Nanobody substitutions against an archaeal addiction module protein

A tryptophan on a helix, with nonpolar neighbors on one side and polar and charged ones on the other, marked the site where a nanobody was modeled against an archaeal addiction module protein. The structures were computed, and every verdict on binding was predicted from them rather than measured.

Target sequence: MNKKIRVQDVFKSDLIPPNEINIMEMWLNSRVEKLEKLSDEKLKTLGERDKYSPDSKLAREILYRRNQK

Starting nanobody: DVQLVESGGGLVQAGGSLRLSCAASGFTFSDNQMYWGRQAPGKGREWVSGISASGRFTAYASSVKGRFTISRDNAKNTLYLQMNNLKPEDTALYYCVKLRNDNYPFYLLDDRYAYWGQGTQVTVSS

Predicted complex (target, then binder):
Amino acid sequence: MNKKIRVQDVFKSDLIPPNEINIMEMWLNSRVEKLEKLSDEKLKTLGERDKYSPDSKLAREILYRRNQK
Amino acid sequence: DVQLVESGGGLVQAGGSLRLSCAASGFTFSDNQMYWGRQAPGKGREWVSGISASGRFTAYASSVKGRFTISRDNAKNTLYLQMNNLKPEDTALYYCVKLRNDNYPFYLLDDRYAYWGQGTQVTVSS
């Protein structure tokens, strides 16, 4: 998968003002950088923790990308 | 305990420059994204700029983009804001900001969910 993870793919909440999307993308990329350092085992555990949390969604997406061939 | 100590504020003429610093302690600085926020007299808080833990990704409020540059030195646990072409509307108390829990970005402007330092005053005369 060549597509970057986008803010709209992770957040559906009214809590994020639409005019702050650029800071949210910086936050997202910072989280991806941190989570990509985790082992597959830790990412699996985090991804199974919560269906809707941002970090759980990101962990599942990182694992998905690691397993693409 | 998280401590954020801002410095480098002052009085400057419009069009001038200032460089703000934030000394951080009480957490692993290099693992944390960091932010600058500000509050002008009689106005609400607003975010100014943010930077990822590695420093590779940055973001700016539209009002400061092209004039302000955020940076960090992870070896010195220090966050910076270079402010150029300052305008009177940039007059504010400037804060170094860390999310209490960076799993949840939604409440950056709310001190219940972020640490804000004491701030450093920037005053831009016309």

Numbering ran sequentially along each chain, not by an antibody scheme. Each variant was compared with its template, the best design up to that point.

At the start, the binder's CDR1 residues Gln33 and Tyr35 covered target Ile23, Met26, Trp27 and Ser30. CDR2 followed the helix as far as target Glu33, while CDR3 met target Trp27, Arg31 and the regions around Phe11 and Pro54.

Ile51 to Arg, Pro105 to Glu and Phe106 to Ile together ranked lower than the starting design. Pro105 had rested on target Trp27, and Phe106 on target Phe11, Leu15 and Ile16, while Ile51 grazed target Met26. The variant could not be placed reliably, so its contacts offered no explanation.

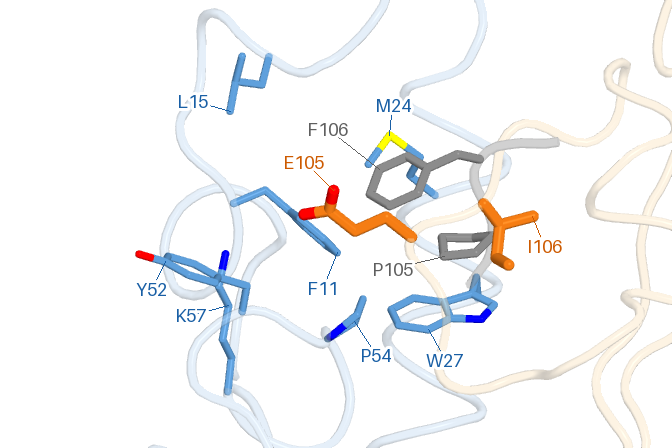
Phe106 to Ile and Pro105 to Glu, with old side chains gray, new ones orange and target residues, including Phe11, Leu15 and Trp27, blue. In every panel, a dashed line is a polar contact in that particular model; a bond that most other predictions lack is treated as absent in the text.

Gly50 to Leu with Ser54 to Ala was strongly disfavored by the calculation. No dependable pose emerged. Alanine could not keep Ser54's hydrogen bond to target Glu33, and leucine may have crowded target Met26, but the two effects were not separated.

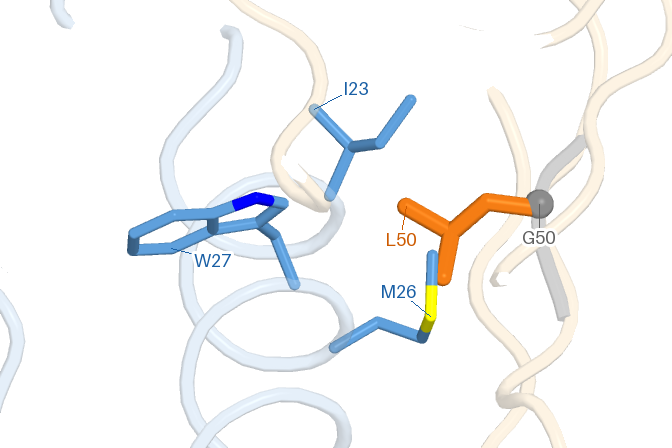
Gly50 to Leu, laid onto the earlier pose, beside target Ile23, Met26 and Trp27.

A variant combining Gln33 to Tyr, Tyr35 to Gly and Arg56 to Leu ranked far lower. Its position on the target was uncertain. Removing the Tyr35 ring from target Ile23 and Met26 was one plausible cost, and adding bulk against target Trp27 and Ser30 was another.

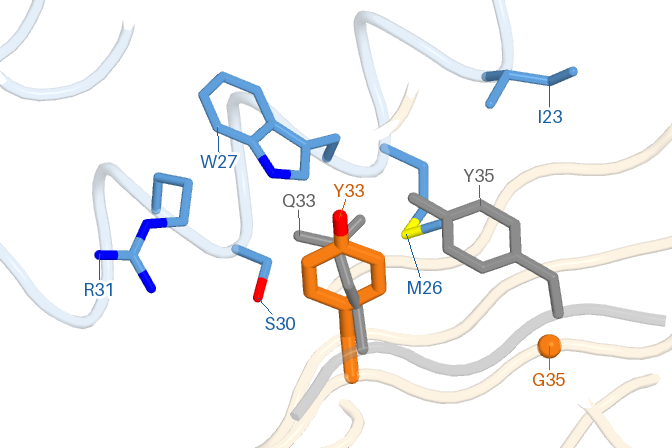
Gln33 to Tyr and Tyr35 to Gly near target Ile23, Met26, Trp27 and Ser30.

Tyr107 to Ala left the ranking essentially unchanged and was not kept. Neither side chain at this CDR3 position touched the target consistently, which probably explained the tolerance, although neighboring Phe106 lost contact with target Phe11.

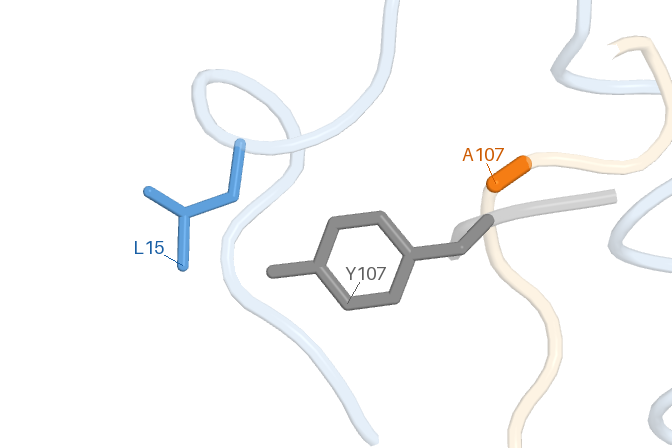
Tyr107 to Ala, shown with target Leu15.

Ile51 to Val with Phe106 to Arg was expected to enhance affinity, and both entered the template. Valine only grazed target Met26, as isoleucine had. Arginine left the phenylalanine's nonpolar patch and just reached target Glu20. Elsewhere in CDR3, the Asn103 backbone hydrogen-bonded to target Trp27, Tyr104 met target Met24, and Pro105 met target Ile23. This closer fit to the helix may have outweighed the losses, including binder Tyr60's backbone bond to target Asn22.

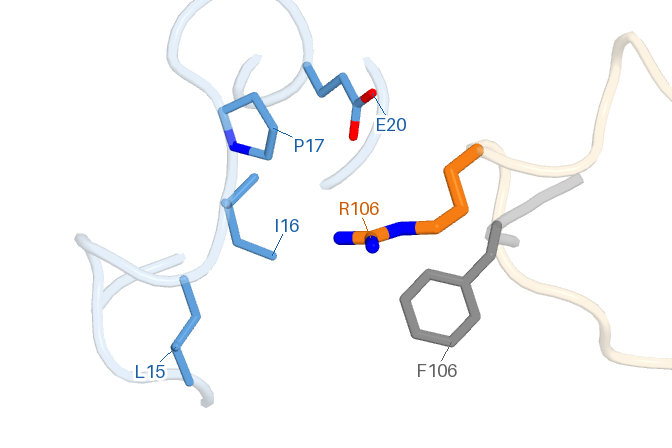
Phe106 to Arg, with the old binder laid onto the new pose, near target Leu15, Ile16 and Glu20.

The calculation strongly favored Gln33 to Glu, which was carried forward. The binder's new glutamate retained the contact with target Trp27 and the hydrogen bond to target Ser30, and it replaced binder Asp102 as the salt-bridge partner of target Arg31. Adding a complementary charge with almost no change of shape was the likely advantage.

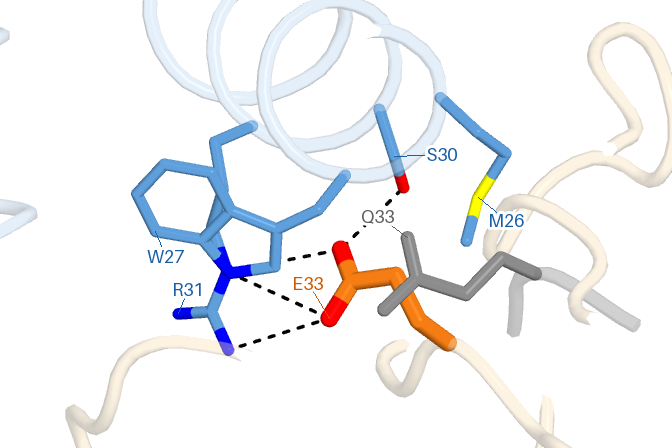
Gln33 to Glu among target Met26, Trp27, Ser30 and Arg31.

Ser52 to Val, Leu99 to Phe and Tyr104 to Leu were jointly expected to reduce affinity greatly. Valine added contact with target Met26, but Phe99 found no steady partner and Leu104 fell short of target Phe11. Binder Glu33 also lost its hold on target Trp27 and Arg31, suggesting a disturbance at the center of the site.

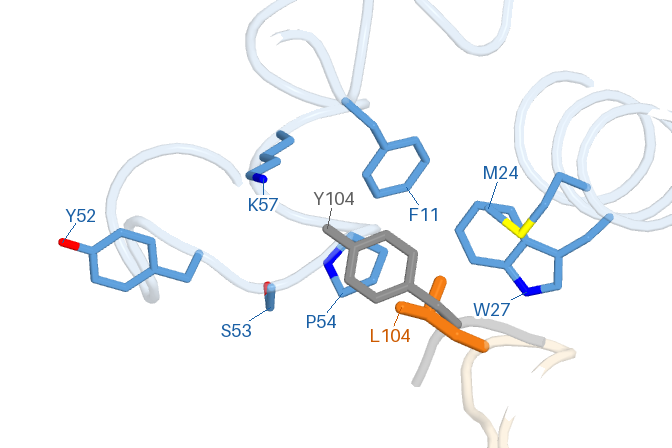
Tyr104 to Leu beside target Phe11, Trp27 and Pro54.

Glu33 to Gln with Leu108 to Asp ranked far lower. Glutamine still lay against target Trp27 and Ser30, but without the Ser30 hydrogen bond or the Arg31 salt bridge. Asp108 made no lasting contact. The earlier single substitution at position 33 pointed to the lost charge as a major cause.

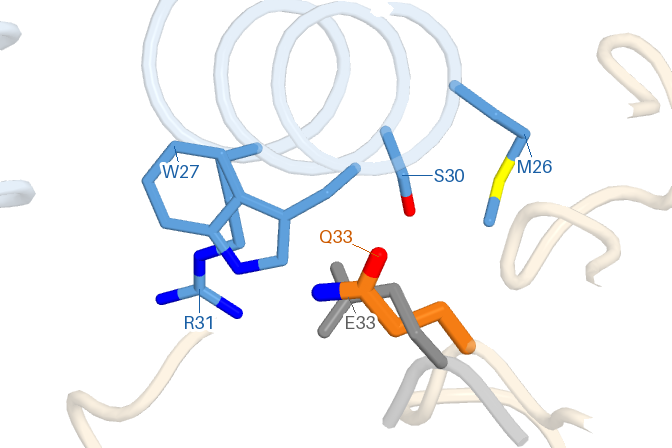
Binder Glu33 to Gln facing target Trp27, Ser30 and Arg31.

Gly50 to Met with Tyr104 to Met was disfavored. Met104 kept the tyrosine's partners, and Met50 reached target Ile23, Met26 and Trp27. However, binder Glu33 lost target Ser30 and binder Tyr35 lost target Met26, so the added bulk may have displaced better interactions.

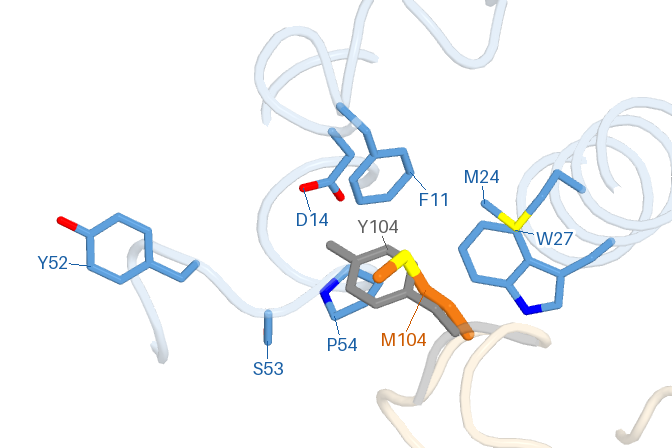
Tyr104 to Met among target Phe11, Met24, Trp27 and Pro54.

Ser52 to Gln was expected to reduce affinity sharply. Serine had sat against target Ser30, and glutamine added hydrogen bonds to the target's Asn29 backbone and Glu33. Binder Trp47 lost contact with target Asn22, but the contacts did not explain so large a penalty.

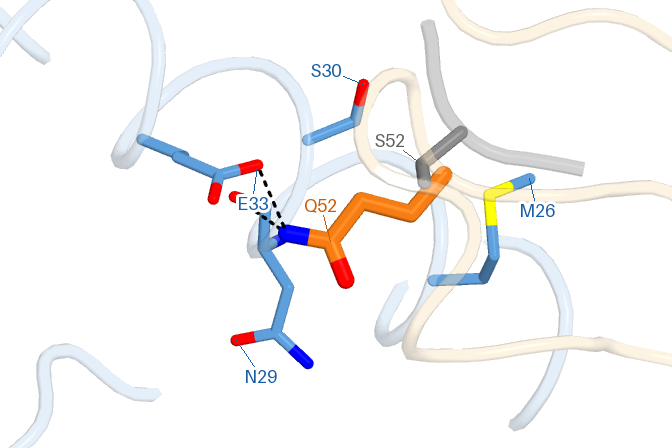
Ser52 to Gln next to target Asn29, Ser30 and Glu33.

With Leu108 to Pro, the design ranked lower. Leucine had only brushed target Ile23, and proline had no regular partner. Contacts shifted elsewhere, with binder Asp102 leaving target Pro54, so proline's restricted backbone may have reshaped CDR3.

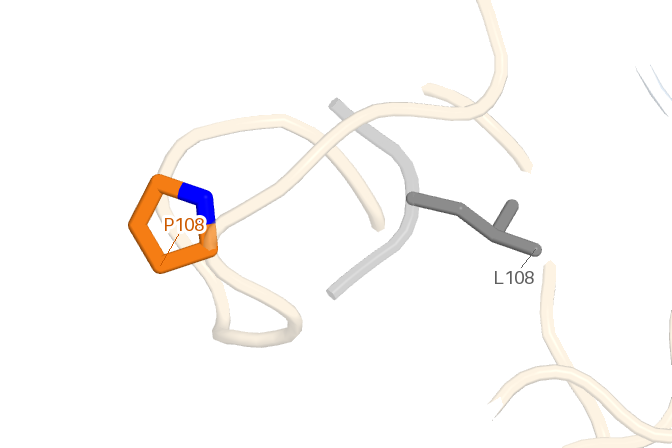
Leu108 to Pro, with the old binder laid onto the new pose and no target residue close enough to draw.

Asn101 to Gly was neither favored nor disfavored, and the template stood. Asparagine had made no consistent contact, and glycine lay at the edge of target Arg31. Binder Asp102 regained its salt bridge to that arginine, while binder Trp47 lost target Asn22.

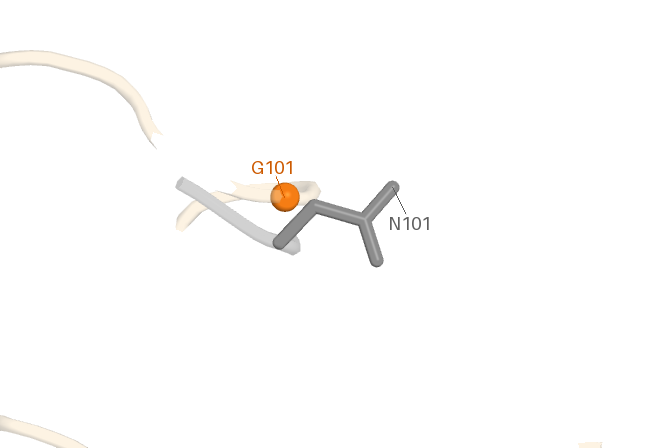
Asn101 to Gly, with no target residue near enough to be drawn.

The calculation disfavored the combination of Tyr35 to Gly, Ser54 to Arg and Asp102 to Glu. Each had a plausible cost. Gly35 no longer covered target Ile23 and Met26. Arg54 gave up the hydrogen bond to target Glu33 and brought positive charge near target Lys37. Glu102 lost the aspartate's contacts with target Ser53, Pro54 and Asp55.

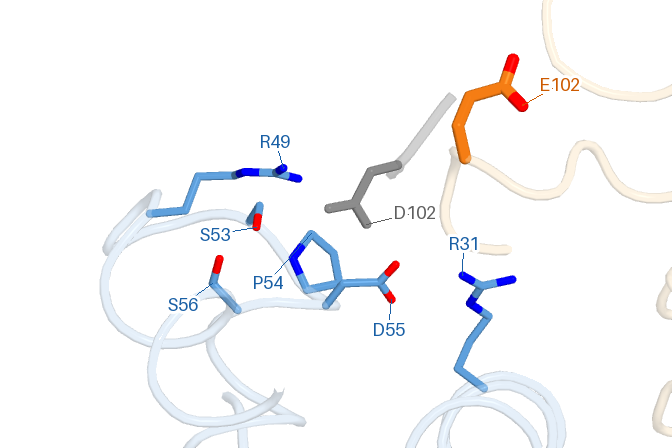
Asp102 to Glu near target Arg31, Ser53, Pro54 and Asp55.

Glu33 to Tyr, Gly50 to Gln and Phe57 to Trp together ranked far lower. No trustworthy pose was obtained. All three enlarged residues facing the helix, and tyrosine removed the charge paired with target Arg31, so both crowding and lost attraction were possible.

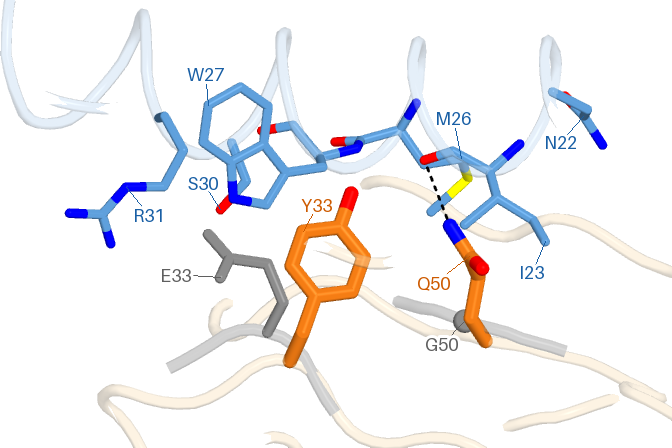
Binder Glu33 to Tyr and Gly50 to Gln, with target Ile23, Met26, Trp27 and Arg31.

Phe57 to Leu with Leu99 to Tyr was strongly disfavored. Leu57 still met target Asn29, whereas Tyr99 lost the leucine's faint contact with target Trp27. Binder Asp102 let go of target Ser53 and Pro54. An aromatic residue at 99 may have unsettled CDR3, though none was tried alone.

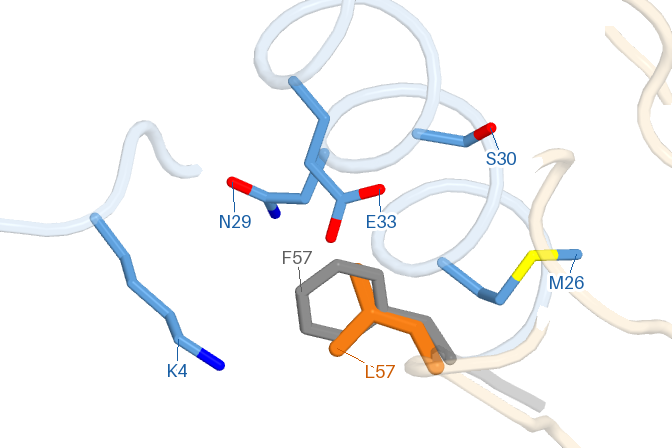
Phe57 to Leu beside target Met26, Asn29 and Glu33.

Asn101 to Gly, Asn103 to Arg and Tyr104 to Lys ranked higher as a set and became the template. Lys104 kept the tyrosine's contacts with target Phe11, Trp27 and Pro54, added Met24, and formed a salt bridge with target Asp14. Its hydrocarbon stem and charged tip seemed suited to a nonpolar patch with an acidic rim. Arg103 bonded through its backbone to target Trp27. Gly101 had been neutral alone, but the other two were never separated.

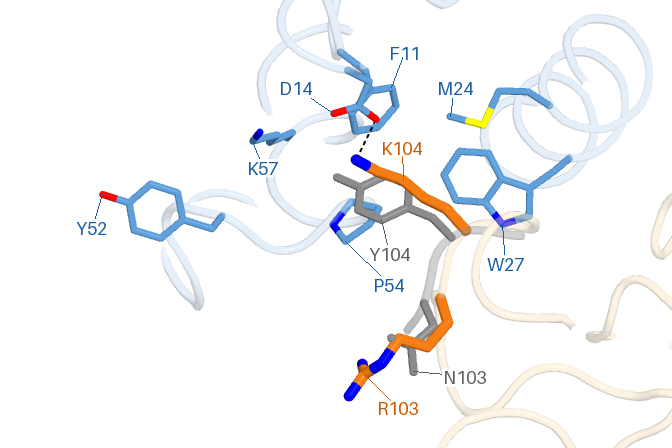
Tyr104 to Lys and Asn103 to Arg among target Phe11, Asp14, Met24, Trp27 and Pro54.

Ser52 to Thr was strongly disfavored by the calculation. Threonine added contacts with target Met26 and Asn29 and a hydrogen bond to target Glu33. Meanwhile, salt bridges disappeared between binder Glu33 and target Arg31, and between binder Arg56 and target Glu33. Even one extra methyl group apparently changed how the binder sat on the helix.

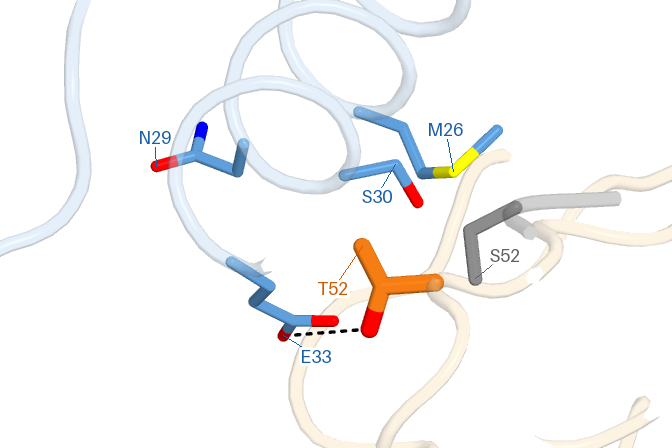
Ser52 to Thr beside target Met26, Asn29, Ser30 and Glu33.

Phe57 to Gln with Asp102 to Asn was expected to reduce affinity. Gln57 exchanged contact with target Met26 for a hydrogen bond to target Glu33. Asn102 replaced a like-charge approach to target Asp55 with a hydrogen bond but lost target Pro54, and binder Asp31 lost its backbone bond to target Lys34. The new polar contacts seemingly did not repay these losses.

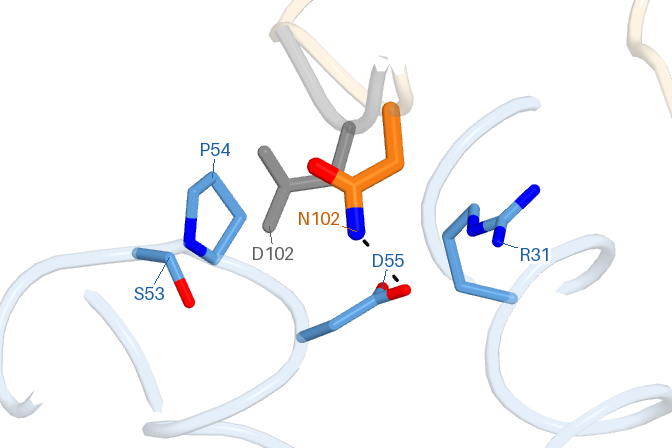
Asp102 to Asn near target Arg31, Ser53, Pro54 and Asp55.

The best design carried Gln33 to Glu, Ile51 to Val, Asn101 to Gly, Asn103 to Arg, Tyr104 to Lys and Phe106 to Arg. It ranked far higher than the start, and its interface was predicted with confidence.

Final nanobody: DVQLVESGGGLVQAGGSLRLSCAASGFTFSDNEMYWGRQAPGKGREWVSGVSASGRFTAYASSVKGRFTISRDNAKNTLYLQMNNLKPEDTALYYCVKLRGDRKPRYLLDDRYAYWGQGTQVTVSS

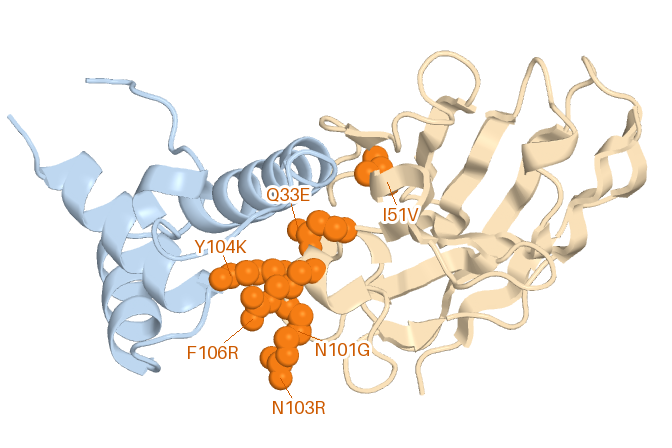
The final complex, with the target pale blue, the binder pale orange and side chains that differ from the start as orange spheres.

Overall, the predictions favored a binder that fitted closely around target Trp27 and matched the nearby charges. The clearest preference was for glutamate at binder position 33, which in the final model hydrogen-bonded to target Ser30 and paired with target Arg31 and Lys34. Lysine at 104, reaching across nonpolar surface to target Asp14, was supported as part of a combination. Binder Tyr35, Trp47, Phe57, Ala59 and Pro105 supplied nonpolar cover for target Ile23, Met24 and Met26. Binder Ser54 and Arg56 provided a hydroxyl and a positive charge for target Glu33, and Asp102 held target Pro54 and Asp55.

The calculation argued most directly against enlarging binder Ser52 or placing proline at 108. On the weaker evidence of combined substitutions, it also disfavored bulk at Gly50, aromatics at 33 or 99, and replacing Tyr35, Phe57 or Asp102. Extra contacts from a larger side chain were not enough to improve predicted affinity, especially where the binder's Glu33 lost its partners.